The target is the bacteriophage HK97-gp10 tail component.

Target sequence: MSGFEIDGLNEFIEKIKLVEKRAPDKITNKLNRVGGKLRTAAKANTPMLKSKGKTIVKSYKLYPVEKVGDSYQKGIANTAPHFHLVENGHRKVTPSGNEVGFVEGQFFFEKTVKEMEQPIAAELEKWLDKLYEELK

Starting binder sequence: MKVMQLKLNKKGEQVAQINLRTLLLKLLSAFLEEMAERALKRYADRIAAGDPNSPENKQARADYEEVLQMKRDVEAAMAQ

Modelled complex:
């Protein structure tokens, strides 16, 4: 192998090995911040037109970061009893059990996640750029 | 290849995910990109200064091509 620029590469690989030891903590901190941003955005998009909206907006739960294979995961869910009815829609049923219509889902949480994909990805790319600049 | 993804997990929860292996490979790929830029500049400067077929200029080309191959190998590893 040519050695003309390889010395810089070997040094950088050693720096990556050191970062690897600290990376789980850095990743956990980033995921916790992302989770908070997702919860804030989800609350802002939560419908408040009915009394159930107050319960839904207060019921976004963040779960601890978990390692799954080579990945670290931060979960968020809404635990309100009526969340799924408002989010996904439901059938209108008479007291006799007859279906008389359907209430369309509002999908406010799904829309929140889709809206946040690009801004969060951009933030992480900037974070990676800063980490790279610190190592080189 | 995305360092981070938003997806549903097995329990139907929305999940933000970061892959450690992809993160580390992206750092290496960024360094190899800068190495490739420097190697290309050195090769171009040698060609402009002299005989393109000299041993020194042939070596500069070979060095550039080696860095490109390393970069391709890292990119392939990220695609797994």
């Amino acid at each position: 192998m040519s050695g003309f620029e390889i010395d810089g590469l070997n040094e950088f690989i050693e720096k990556i090995k050191l970062v690897e030891k600290r990376a789980p903590d850095k990743i956990t901190n980033k995921l916790n911040r992302v989770g908070g941003k997702l919860r804030t955005a989800a609350k802002a998009n939560t419908p408040m037109l009915k009394s159930k909206g107050k319960t839904i907006v207060k019921s976004y739960k963040l779960y601890p970061v978990e390692k799954v294979g080579d990945s670290y995961q931060k979960g968020i869910a809404n635990t309100a009893p009526h969340f799924h009815l408002v989010e996904n829609g439901h059938r209108k049923v008479t007291p006799s059990g007859n279906e008389v219509g359907f209430v369309e889902g509002q999908f406010f949480f799904e829309k929140t996640v889709k809206e946040m994909e690009q801004p969060i990805a951009a933030e992480l790319e900037k974070w990676l750029d800063k980490l790279y600049e610190e190592l080189k | 290849m995305k360092v981070m993804q938003l997806k549903l997990n097995k329990k139907g929860e929305q999940v933000a995910q970061i892959n450690l292996r992809t993160l580390l490979l992206k750092l290496l790929s960024a360094f190899l990109e800068e190495m490739a830029e420097r190697a290309l500049k050195r090769y171009a400067d040698r060609i402009a200064a002299g005989d393109p077929n000299s041993p020194e200029n042939k070596q500069a080309r070979a060095d550039y091509e080696e860095v490109l191959q390393m970069k391709r190998d890292v990119e392939a590893a990220m695609a797994q």

All structures and binding effects described here are inferred by computation rather than observed.

The first round swaps Q to V at position 17, N to H at position 19 and L to M at position 27. In a phrase, predicted binding is much worse. The binder's second strand loses its side-chain hydrogen bonds to target S71 and Q73, while M27 trades target L131 for F12 and I16. The binder shifts, plausibly for want of those polar anchors, and the starting design remains the incumbent.

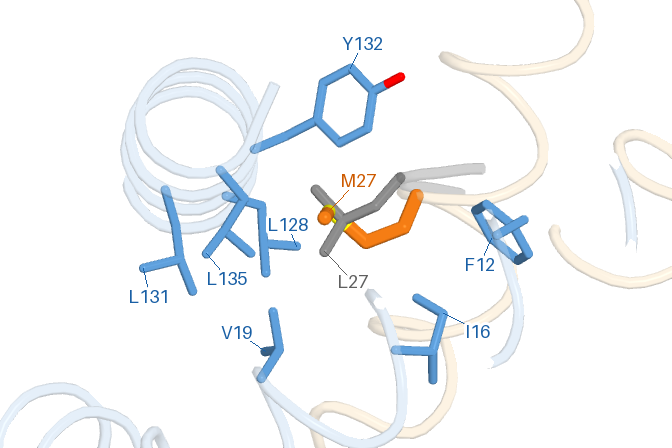
L to M at position 27 near target F12, I16 and Y132, with the old side chain gray, the new one orange and target residues blue. Only one of the repeated predictions is pictured each time, with dashes for its possible hydrogen bonds; a bond that most other predictions lack is treated as absent in the text.

Round two swaps I to V at position 18 and L to N at position 24. The predicted call is sharply reduced binding. Binder L24 rests against target I16 and E20, whereas the polar asparagine finds no lasting partner. The strand also slips, with the backbone at position 18 pairing with target K74 instead of Y72.

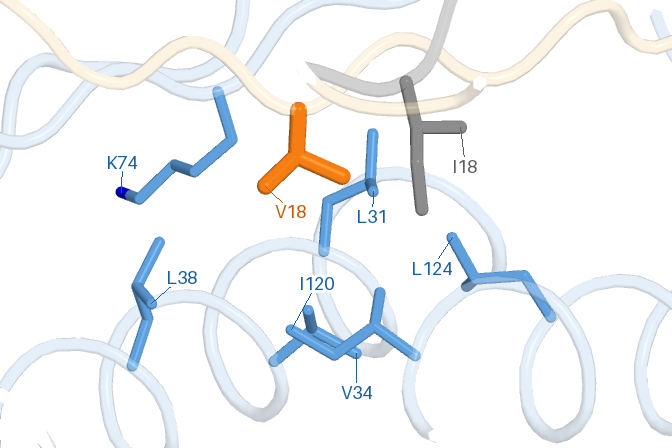
I to V at position 18 near target V34 and K74, with the old binder overlaid on the new pose.

Round three swaps N to F at position 19 and D to M at position 63. This variant is predicted to bind less well. Neither hydrophobic replacement can reproduce the old hydrogen bonds, from binder N19 to target S71 and from binder D63 to target S2. Both only graze the target, and the binder moves.

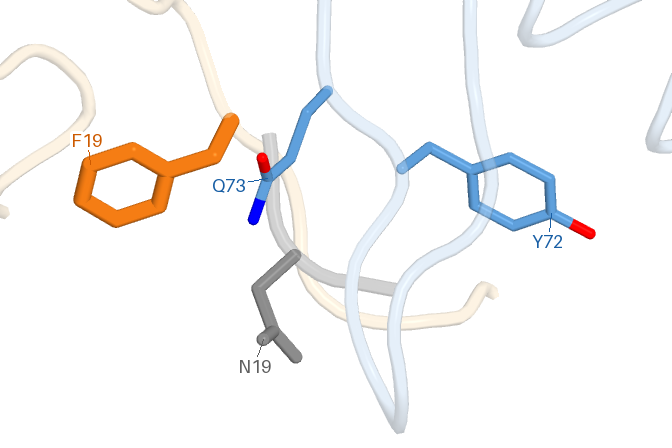
N to F at position 19 near target Y72 and Q73, with the old binder overlaid on the new pose.

Round four swaps L to F at position 6 and Q to D at position 17. The model expects binding to rise. On the binder's first strand, the larger ring keeps target V113 and E117 and also reaches V34, M116 and I120, while D17 preserves the hydrogen bonds to target S71 and Q73. Fuller hydrophobic burial is a likely reason, though neither swap is tested alone. This design becomes the incumbent.

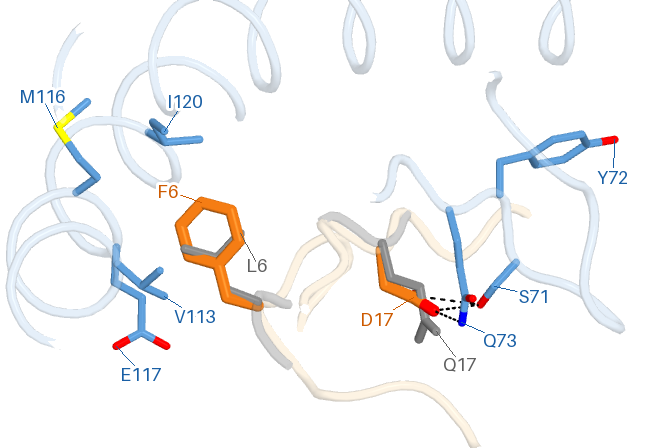
L to F at position 6 and Q to D at position 17, among target S71, Q73, V113 and I120.

Round five swaps D to R at position 17 and E to Y at position 34. The prediction, in short, is far worse. The long arginine touches target Q73 but makes neither of aspartate's hydrogen bonds. On the binder's first helix, tyrosine forfeits a hydrogen bond to target Y132 and a salt bridge to K136. The binder adopts a different pose.

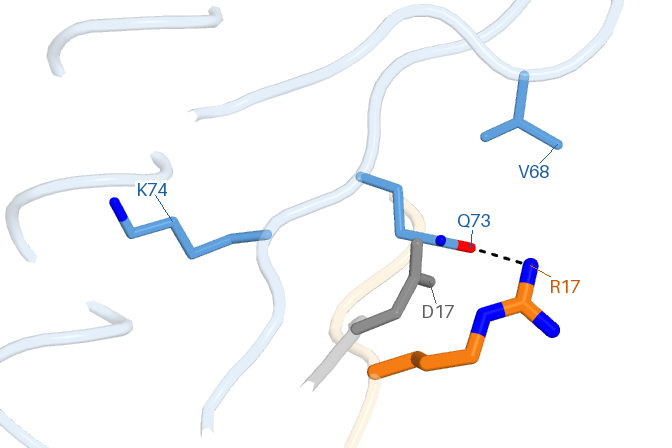
D to R at position 17 near target Q73 and K74, with the old binder overlaid on the new pose.

Round six swaps F to V at position 31, L to I at position 32 and D to Q at position 63. The computed verdict is reduced binding. Binder F31 spans target G8, L9, F12 and Y132, of which valine retains only F12. The other two positions have little contact to lose, so the missing ring seems the main cost.

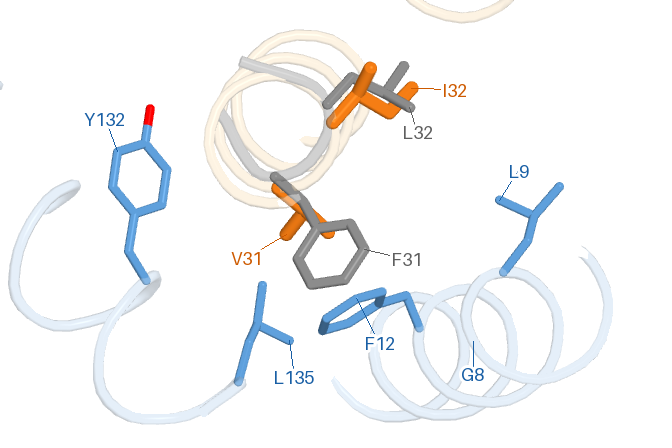
F to V at position 31 and L to I at position 32, near target L9, F12 and Y132.

Round seven swaps F to V at position 6 and R to N at position 21. The variant probably binds much more weakly, according to the prediction. Valine reaches only target V113, apparently too small to fill the phenylalanine's site. Binder position 21 moves from target D70 to S71 as the whole binder resettles.

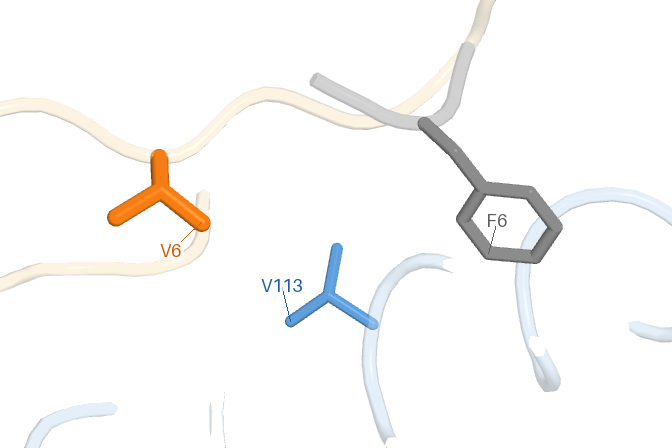
F to V at position 6 beside target V113, with the old binder overlaid on the new pose.

Round eight swaps R to F at position 21 and L to V at position 32. Binding is expected to fall steeply. Position 21 again leaves target D70 for S71 in a displaced pose, while position 32 loses only a faint touch on target L9. A positive charge near the acidic D70 may help to place the binder, although no salt bridge is modelled there.

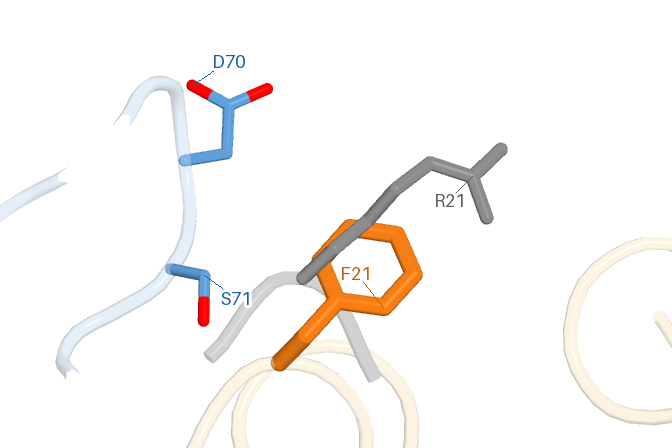
R to F at position 21 near target D70 and S71, with the old binder overlaid on the new pose.

Round nine swaps R to E at position 21, L to T at position 24 and D to E at position 63. Summed up, predicted binding is much poorer. Binder E21 scarcely reaches target D70, and binder E63 lies close to the like-charged target E5. Threonine gains a hydrogen bond to target E20 but loses V19. Charge repulsion may contribute to the altered pose.

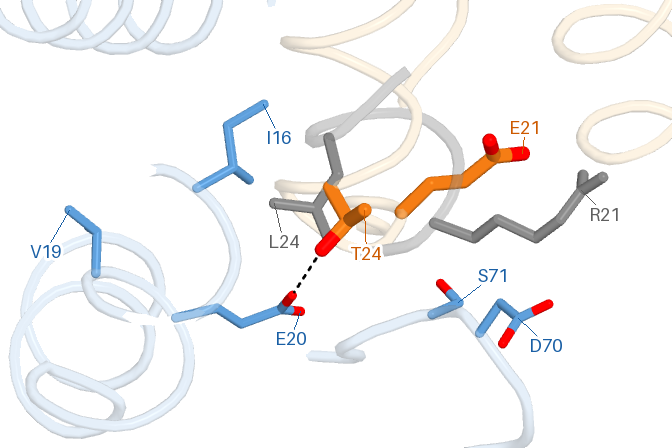
L to T at position 24 and R to E at position 21, near target I16, E20 and D70.

Round ten swaps Q to F at position 14, L to W at position 27 and E to Y at position 34. The predicted effect is weaker binding. Binder F14 adds target L38, and W27 adds target I16, V19 and L135. Yet Y34 again gives up the polar links to target Y132 and K136, which may outweigh the extra packing.

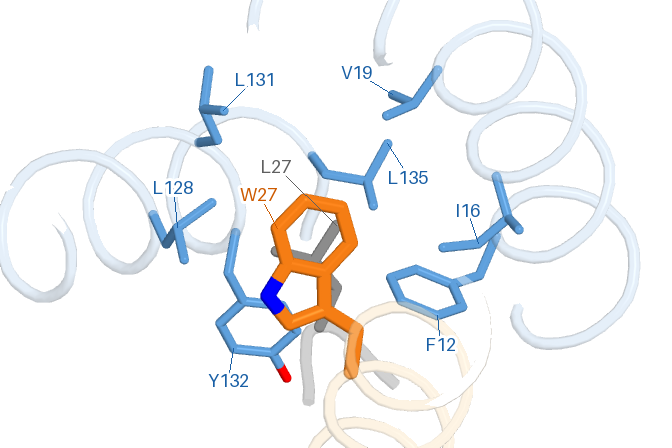
L to W at position 27, among target I16, V19, L131, Y132 and L135.

Round eleven swaps V to E at position 15 and L to F at position 23. The variant is predicted to bind about equally, so the incumbent stays. Binder F23 adds target L131 to W127 and L128, while E15 keeps Q73 but loses K74 and G75, and two nearby hydrogen bonds disappear. Gains and losses may cancel.

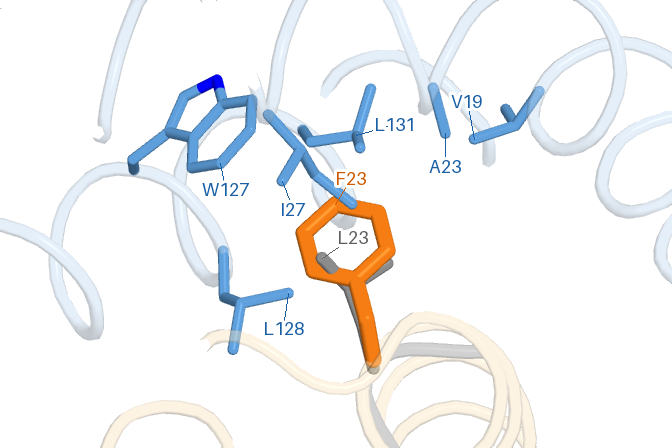
L to F at position 23, near target W127, L128 and L131.

Round twelve swaps M to I at position 4 and D to A at position 63. The model expects binding to hold, and the incumbent is kept. Isoleucine retains target V34, I120 and L124 and adds A121. Alanine drops the contact with target F4, suggesting that this touch from the binder's second helix matters little.

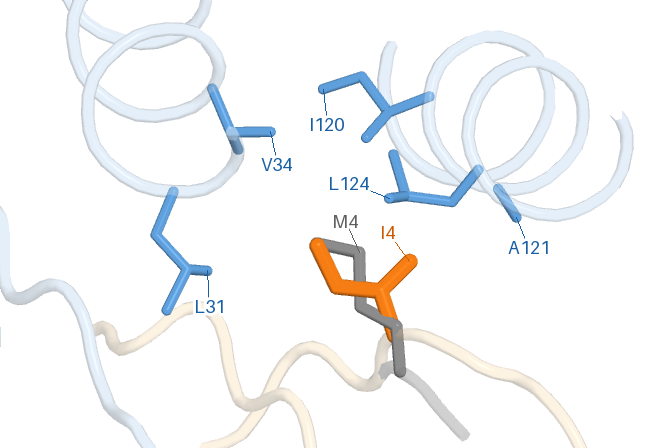
M to I at position 4, among target V34, I120, A121 and L124.

Round thirteen swaps Q to H at position 14 and L to A at position 32. In a word, the prediction is worse. Histidine keeps the backbone hydrogen bond to target I76 but no longer nestles against that residue, and alanine loses a marginal contact with target L9. These small changes do not clearly explain the decline.

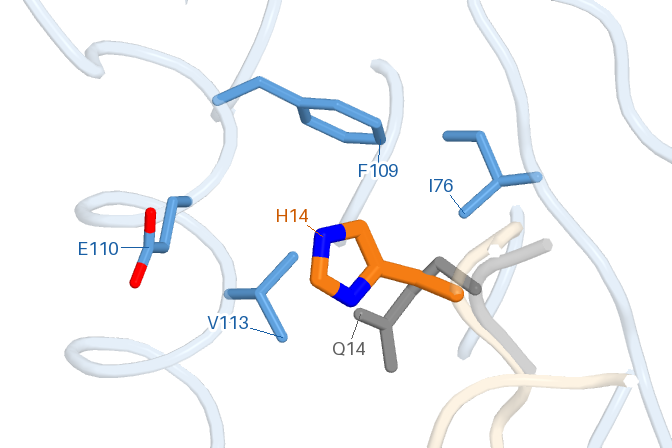
Q to H at position 14, near target I76, F109 and V113.

Round fourteen swaps L to V at position 23 and M to G at position 35. The computed call is diminished binding. Valine exchanges target W127 and L128 for L124 as the binder slides. Glycine abandons target L9 and may also loosen the binder's helix.

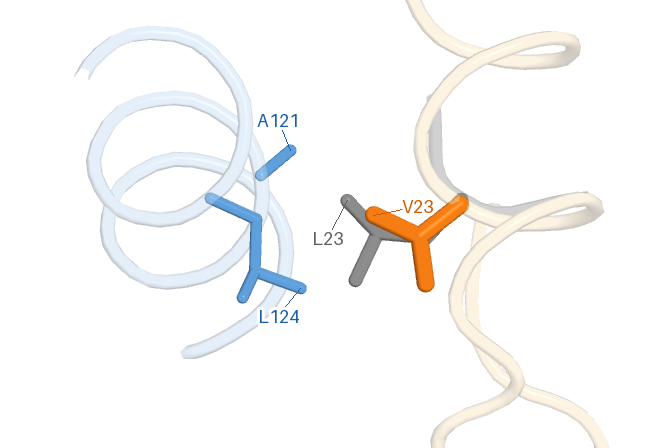
L to V at position 23 near target A121 and L124, with the old binder overlaid on the new pose.

Round fifteen swaps K to T at position 7, A to M at position 30 and V to M at position 67. This variant likely binds worse, as modelled. Binder M30 adds target D129 and M67 adds target I6, while T7 loses a glancing contact with target Q73. Binder F6 and V15 also shed some packing, but the contacts offer no clear cause.

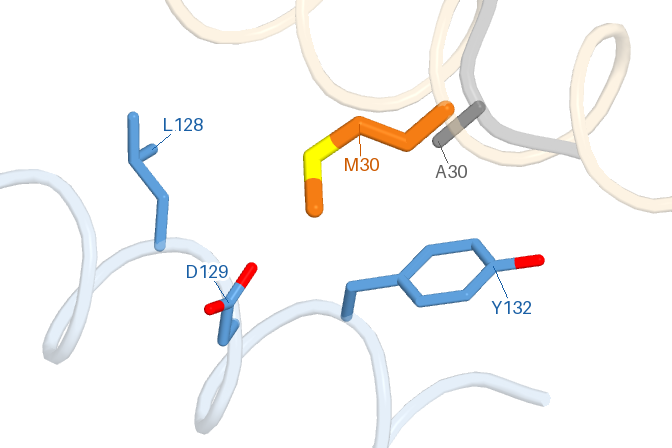
A to M at position 30, near target L128, D129 and Y132.

Round sixteen swaps G to N at position 12, Q to Y at position 14 and I to A at position 18. Binding is expected to rise. In a binder loop where glycine has no stable partner, asparagine meets target F83 and hydrogen-bonds to N88. Binder Y14 adds target E110 alongside F109 and V113, and A18 loses target I27 but keeps L31 and the backbone bond to Y72. The new loop anchor is a plausible contributor, though no swap is isolated. This design becomes the incumbent.

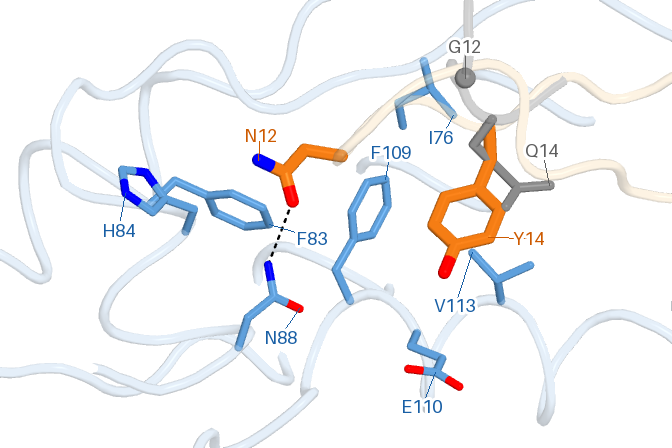
Q to Y at position 14 and G to N at position 12, near target F83, N88, F109 and E110.

That incumbent is the best design overall. It carries the five swaps from rounds four and sixteen, is predicted to bind better than the start, and has a confidently modelled interface.

Final binder sequence: MKVMQFKLNKKNEYVADANLRTLLLKLLSAFLEEMAERALKRYADRIAAGDPNSPENKQARADYEEVLQMKRDVEAAMAQ

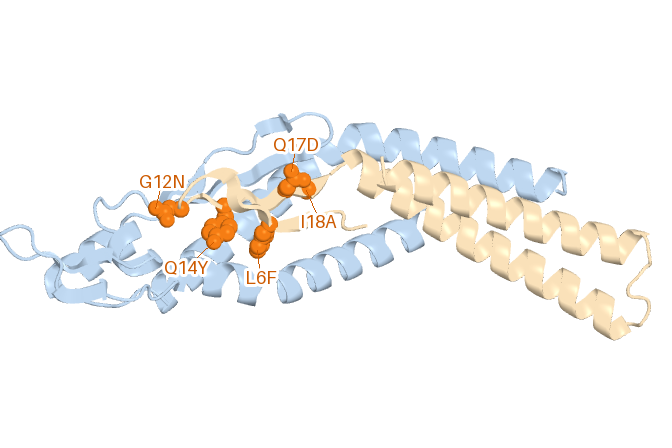
The final complex, with the target pale blue, the binder pale orange and side chains that differ from the start as orange spheres.

Against this target, the predictions favor a binder strand whose backbone at positions 14, 16 and 18 pairs with target I76, K74 and Y72. Around it, they favor short polar side chains that can hydrogen-bond: N12 to target N88, D17 to target S71 and Q73, and N19 to target S71. Tyrosine fits at position 14, and alanine suffices at 18. The neighboring strand does best with a large hydrophobic residue at position 6, facing target V113 and I120, and accepts methionine or isoleucine at 4.

On the binder's first helix, the predictions favor leucine or phenylalanine at 23 against target W127 and L128, leucine at 24 and 27, and an aromatic ring at 31 against target F12 and Y132. They also favor keeping R21 beside target D70 and E34 beside target Y132 and K136. They disfavor valine at 6, 23 or 31, polar residues at 24, and the loss of hydrogen bonding at 17, 19 or 34, even when packing is added elsewhere. Because every round combines swaps, each of these preferences remains an inference.